# Editing a minibinder against a DUF4440 protein

The target is a DUF4440 domain-containing protein from Alphaproteobacteria, possibly one domain of a longer chain. The site combines a helix bearing leucines, glycines and polar side chains with nearby strands and a proline-containing stretch near the C-terminus. The binder has 80 residues, and three helices and a loop face this site.

Target sequence: MSDLRAELDAWCQSYVAAFNKEDADAIAAHWTFPAVTTQKGRSFAFKSAEHFAKNTGLLLGFYRAQRVHRVERRIEDVLSLHRDAVSMTVADAMFTDDGTEIVHWQAAYVLQRIDGQWKAVMAVADGETDAWAAHGTPLGG

Starting binder: GDSARVDEIIERAAEDFRENPALARAMKKPLRAAARGEFSGPPRSPQERRDQAFVREIKKHLRGMLPPDDFEYLDRALRR

All structures and binding effects here are computed, not measured. Each mutant is built on the best design so far, called the reference, and compared with it. Edited positions always belong to the binder.

## L to Y at position 23, A to F at position 26

With both edits in helix 2, predicted affinity falls sharply. L23 lies against the target's hydrophobic L58, L59 and L139, whereas Y23 meets only the polar N55. F26 reaches target L58 and F62 but gives up alanine's contact with P138. Two rings may be too bulky here.

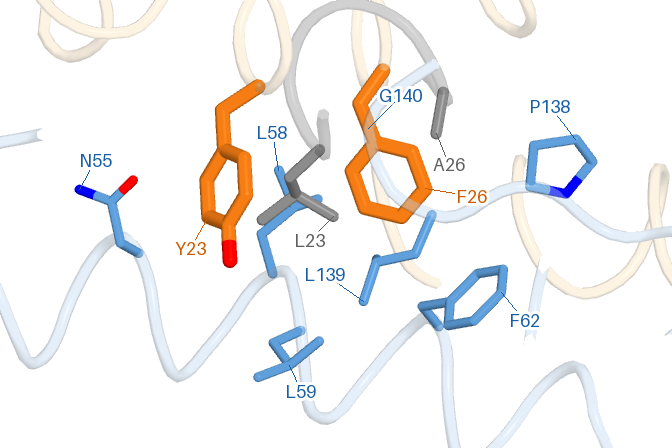
Y23 and F26 near target N55, L58, F62 and L139, with old side chains gray, new ones orange and target residues blue. Throughout, dashed lines are the polar contacts of just the one model drawn; a bond that most other predictions lack is treated as absent in the text.

## E to Q at position 19

This loop mutant ranks lower. Q19 keeps glutamate's contact with target F46 and adds a hydrogen bond to H51, while binder D16 loses its backbone hydrogen bond to target K54. That trade does not clearly explain the drop.

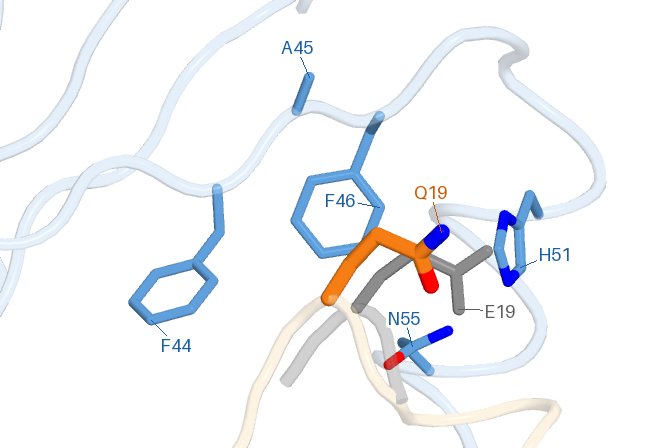
E to Q at position 19, beside target F46 and H51.

## R to K at position 50, E to I at position 57

These helix 3 edits are predicted to weaken binding greatly. In the reference, R50 hydrogen-bonds to target Q66 and E57 forms a salt bridge with target R64. Lysine is shorter than arginine and isoleucine has no charge, so both links may suffer, but the mutant cannot be placed reliably.

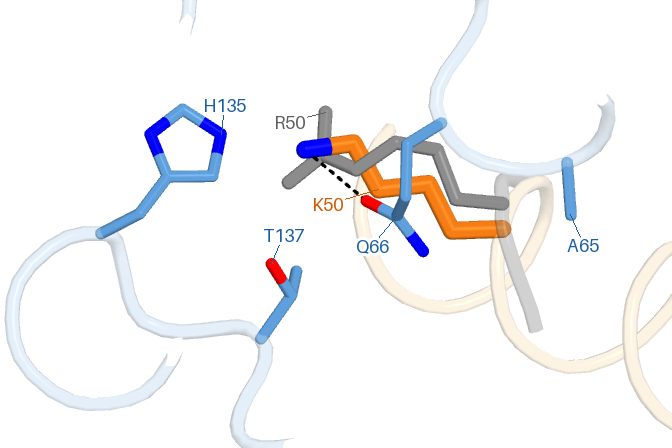
R to K at position 50, with target A65 and Q66.

## F to N at position 54, H to Y at position 61

Also in helix 3, this pair comes out far behind in the prediction. Binder F54 covers target L58, G61, F62 and A65, and the small, polar asparagine retains only A65. Y61 shifts histidine's hydrogen bond from the backbone of target G57 to that of K54. Lost hydrophobic cover is a plausible cause, though neither edit is tested alone.

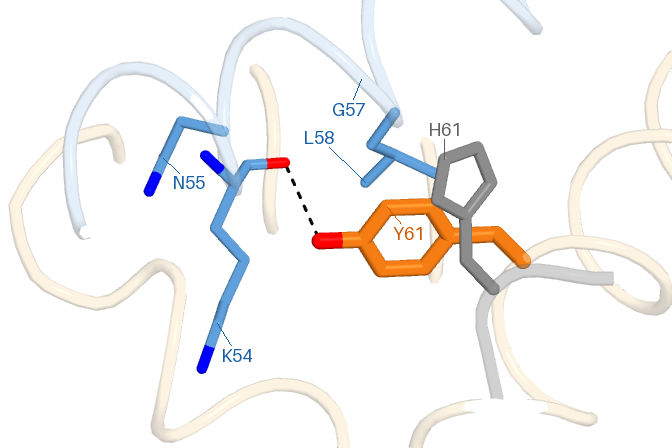
H to Y at position 61, near target K54, G57 and L58.

## N to D at position 20, Q to R at position 47

Predicted affinity rises, and this mutant becomes the reference. Both original residues only graze the target. Now D20, in the loop, hydrogen-bonds to target N55, and R47, in helix 3, to the backbone of target G136. A carboxylate readily accepts a bond from an amide, and arginine suits a backbone carbonyl, so either could contribute.

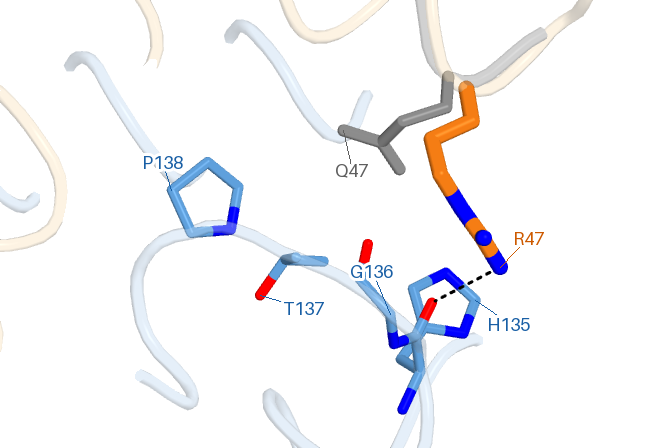
Q to R at position 47, beside target G136 and P138.

## E to I at position 19, A to V at position 26

The mutant ranks much lower. In the loop, I19 leaves target F46 for L58, while V26 in helix 2 keeps target L139 but loses P138. Binder F17 also comes away from target K54, N55 and L58. The greasy newcomer at 19 may be competing for its place.

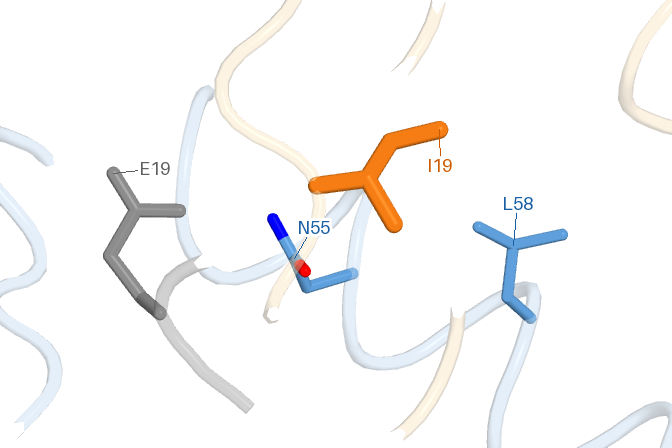
E to I at position 19 near target N55 and L58, with the old binder laid onto the new pose.

## A to I at position 53

This single edit in helix 3 causes a large fall in predicted affinity. A53 rests against target A65, and with isoleucine no dependable pose emerges. Alanine facing alanine suggests a gap too narrow for a branched side chain.

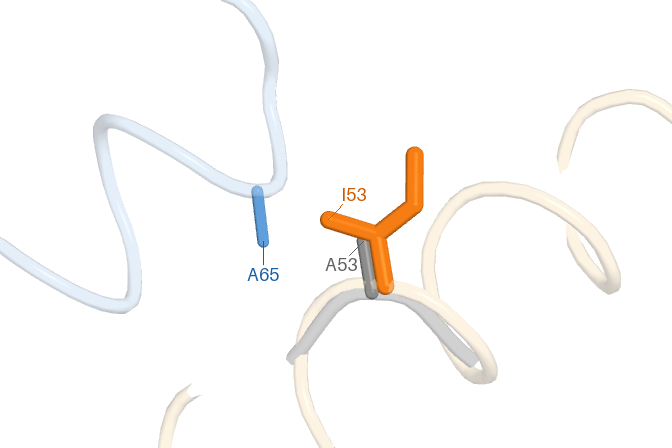
A to I at position 53 beside target A65, with the mutant laid onto the reference pose.

## E to L at position 19, A to F at position 26

The prediction puts this mutant far behind. The pose shifts: L19 moves from target F46 to N55 and L58, and F26 trades target P138 and L139 for G141. Binder F17 loses N55 and L58, echoing the isoleucine mutant. Added hydrophobic bulk seems to rearrange this interface.

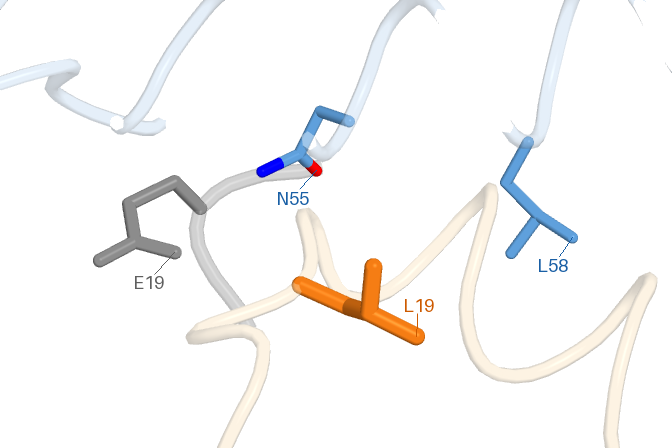
E to L at position 19 near target N55 and L58, with the old binder laid onto the new pose.

## F to M at position 17, E to K at position 57

Together these are predicted to weaken binding severely. The model finds no convincing placement. Methionine removes the helix 1 ring that lies across target K54, N55 and L58, and lysine puts a positive charge where E57 pairs with target R64. Poorer packing, repulsion or both could be responsible.

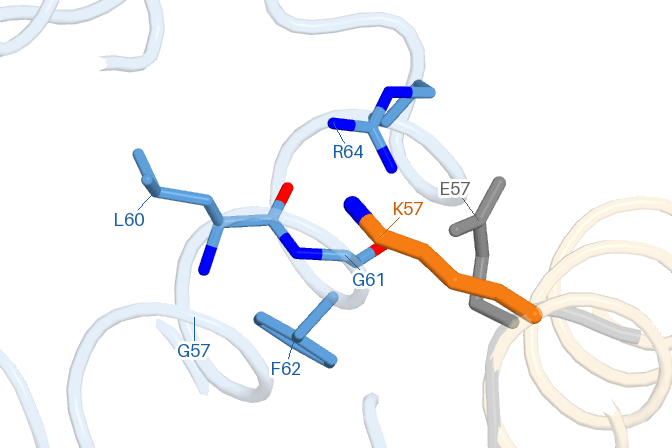
E to K at position 57 near target G61 and R64, with the mutant laid onto the reference pose.

## R to Y at position 47

Tyrosine here in helix 3 ranks lower. It still touches target G136 but lacks arginine's hydrogen bond to the backbone, and binder P30 slips off target P138. Touching G136 appears less useful than bonding to it.

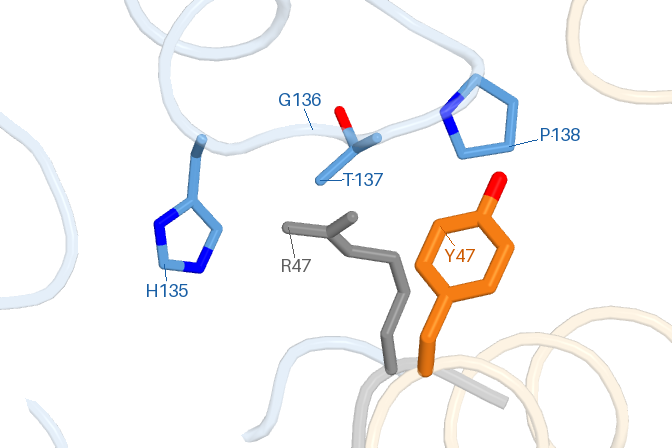
R to Y at position 47, beside target G136 and P138.

## F to R at position 17

Predicted affinity falls with this helix 1 edit. R17 abandons phenylalanine's place on target K54, N55 and L58 and merely brushes F44. Binder R18 picks up backbone hydrogen bonds to target H51 and N55, which apparently cannot replace the ring's packing.

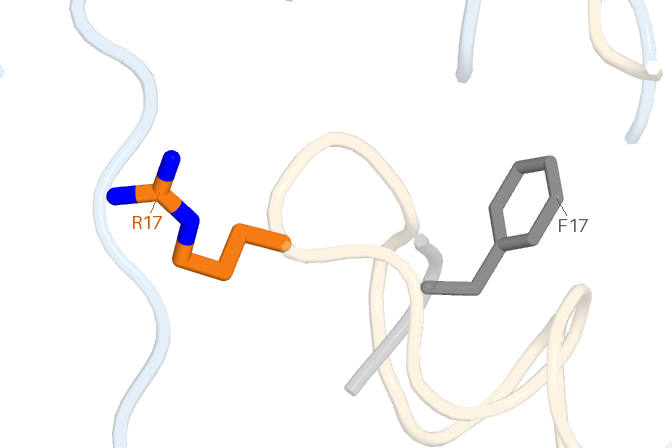
F to R at position 17, with the old binder laid onto the new pose and no target residue near enough to draw.

## D to N at position 20, A to V at position 22

This mutant comes out far behind in the prediction. Restoring asparagine in the loop removes the hydrogen bond to target N55. V22, in helix 2, presses on target Q39 and L139, which alanine only skims. Crowding may add to the cost of the lost bond.

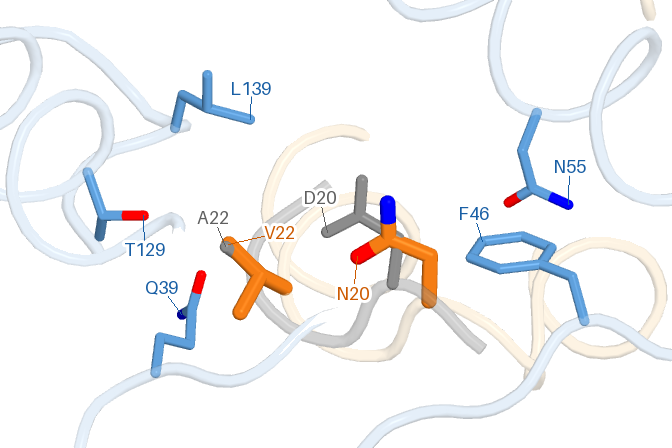
D to N at position 20 and A to V at position 22, among target Q39, N55 and L139.

## L to F at position 23, R to E at position 47

Predicted affinity drops steeply, and the pose becomes uncertain. Phenylalanine may fit poorly where helix 2's L23 nestles among target L58, L59 and L139. In helix 3, glutamate cannot donate arginine's hydrogen bond to target G136. The two effects cannot be separated.

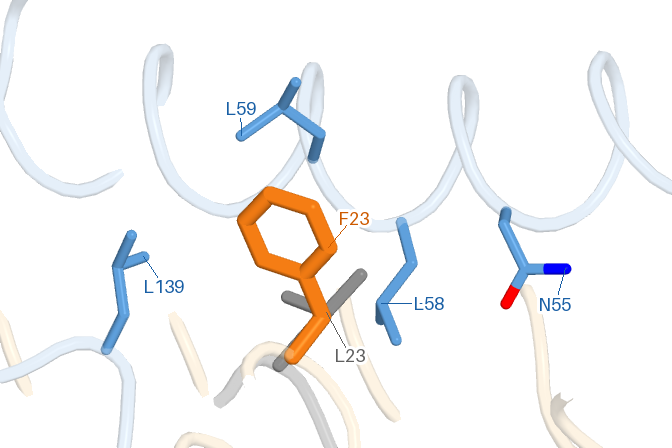
L to F at position 23, among target N55, L58, L59 and L139.

## A to G at position 22

Glycine in helix 2 is predicted to weaken binding. Neither residue has much contact with the target, yet binder L23 loses target L139, and A26 and P30 lose target P138. Glycine's flexibility may unsettle the helix that carries them.

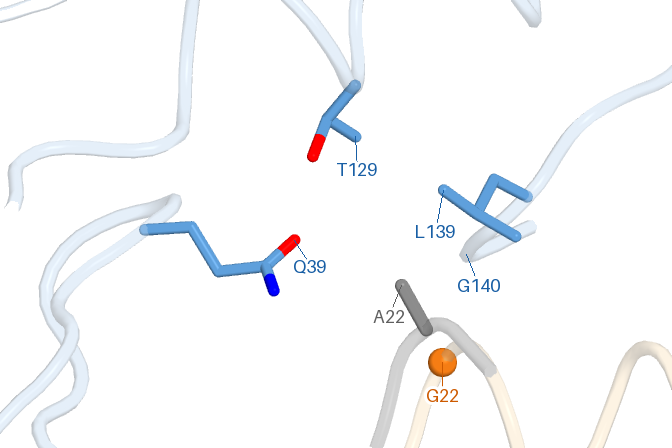
A to G at position 22, near target Q39, T129 and L139.

## D to L at position 16, H to N at position 61

The pair ranks higher and is carried forward. In helix 1, D16 only grazes target K54, and L16 has no stable partner. In helix 3, N61 hydrogen-bonds to the backbone of target L58 instead of G57, and binder I58 gains contact with target L58. The smaller asparagine may permit a closer fit, although leucine could also help by favoring helix formation.

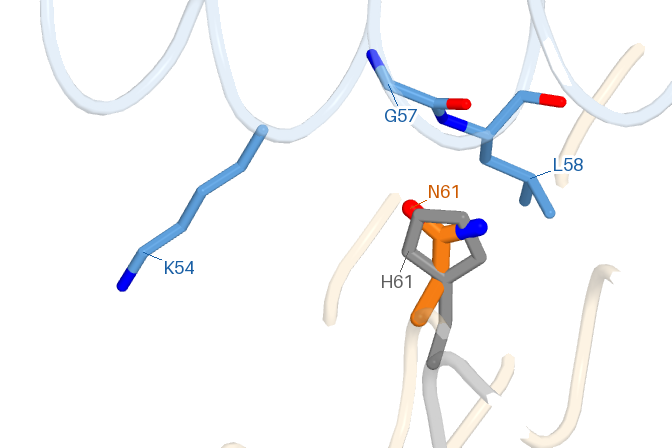
H to N at position 61, beside target K54, G57 and L58.

## M to A at position 27

This helix 2 mutant ranks much lower. Both side chains make only glancing contact with target L58, so direct packing does not explain the loss. Binder D20 does lose its hydrogen bond to target N55, which suggests that methionine supports the binder's shape.

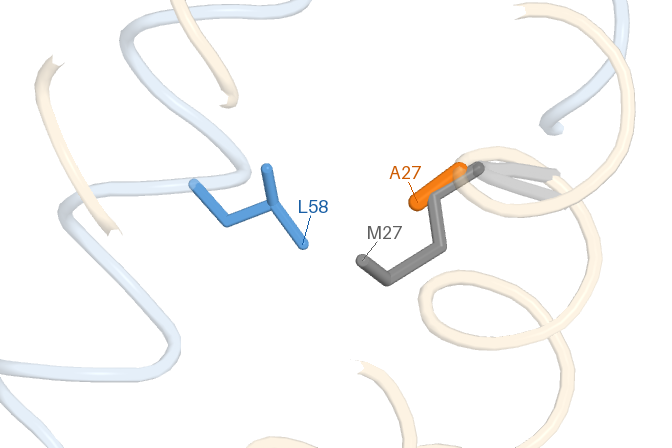
M to A at position 27, near target L58.

## D to S at position 51, E to I at position 57

These helix 3 edits fall far behind in the prediction. S51 gives up aspartate's faint contact with target P138. I57 keeps target G61 but loses the salt bridge to R64, and binder N61 loses its hydrogen bond to target L58. The missing charge pair is a likely contributor.

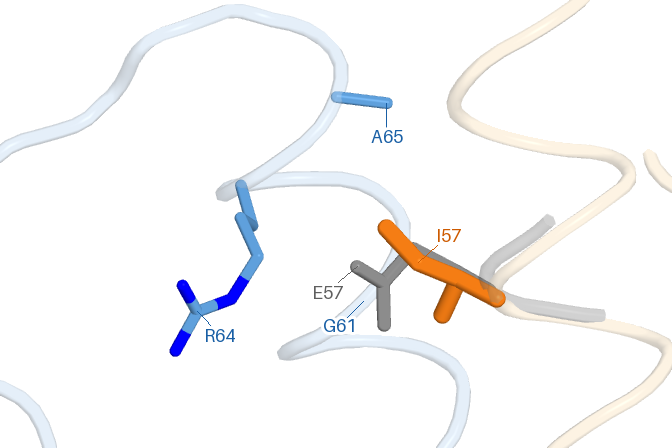
E to I at position 57, with target G61, R64 and A65.

## P to V at position 30

Predicted affinity rises, and the edit is kept. In helix 2, P30 hardly reaches target P138, whereas V30 sits against it, and binder K29 and D51 join in. Valine offers a compact hydrophobic surface to the proline ring and restores a backbone NH, which may steady the helix.

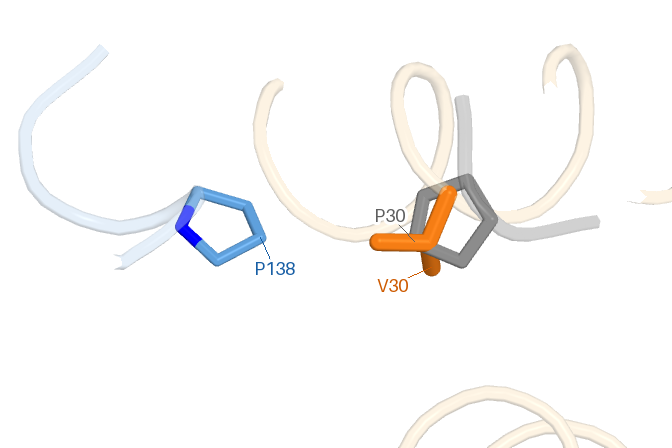
P to V at position 30, beside target P138.

## The final design

The best design ranks far higher than the start and has a confidently predicted interface. It carries D to L at position 16, N to D at position 20, P to V at position 30, Q to R at position 47 and H to N at position 61.

Final binder: GDSARVDEIIERAAELFREDPALARAMKKVLRAAARGEFSGPPRSPRERRDQAFVREIKKNLRGMLPPDDFEYLDRALRR

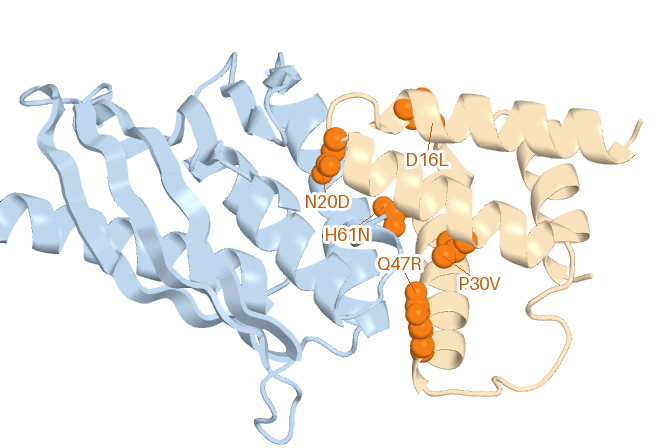
The final complex, with the target pale blue, the binder pale orange and side chains that differ from the start as orange spheres.

## What this target wants

The predictions favor a hydrophobic center around target L58, covered by binder F17, L23 and F54. Near the target's C-terminus, they favor compact nonpolar side chains: A26 on P138 and L139, and V30 on P138. Binder positions 22 and 53 do best with alanine among the residues tried, and M27 matters despite its slight contact.

Around that center, the favored polar pairs are binder D20 with target N55, R47 with the G136 backbone, R50 with Q66, E57 with R64, and N61 with the L58 backbone. Position 19 does best as glutamate, against target F46.

The predictions argue against bulk at binder position 53, glycine at 22, arginine at 17 and tyrosine at 47. They also disfavor rings at 23 or 26, hydrophobic residues at 19, a small polar residue at 54 and losing the negative charge at 57, though that evidence comes only from paired edits.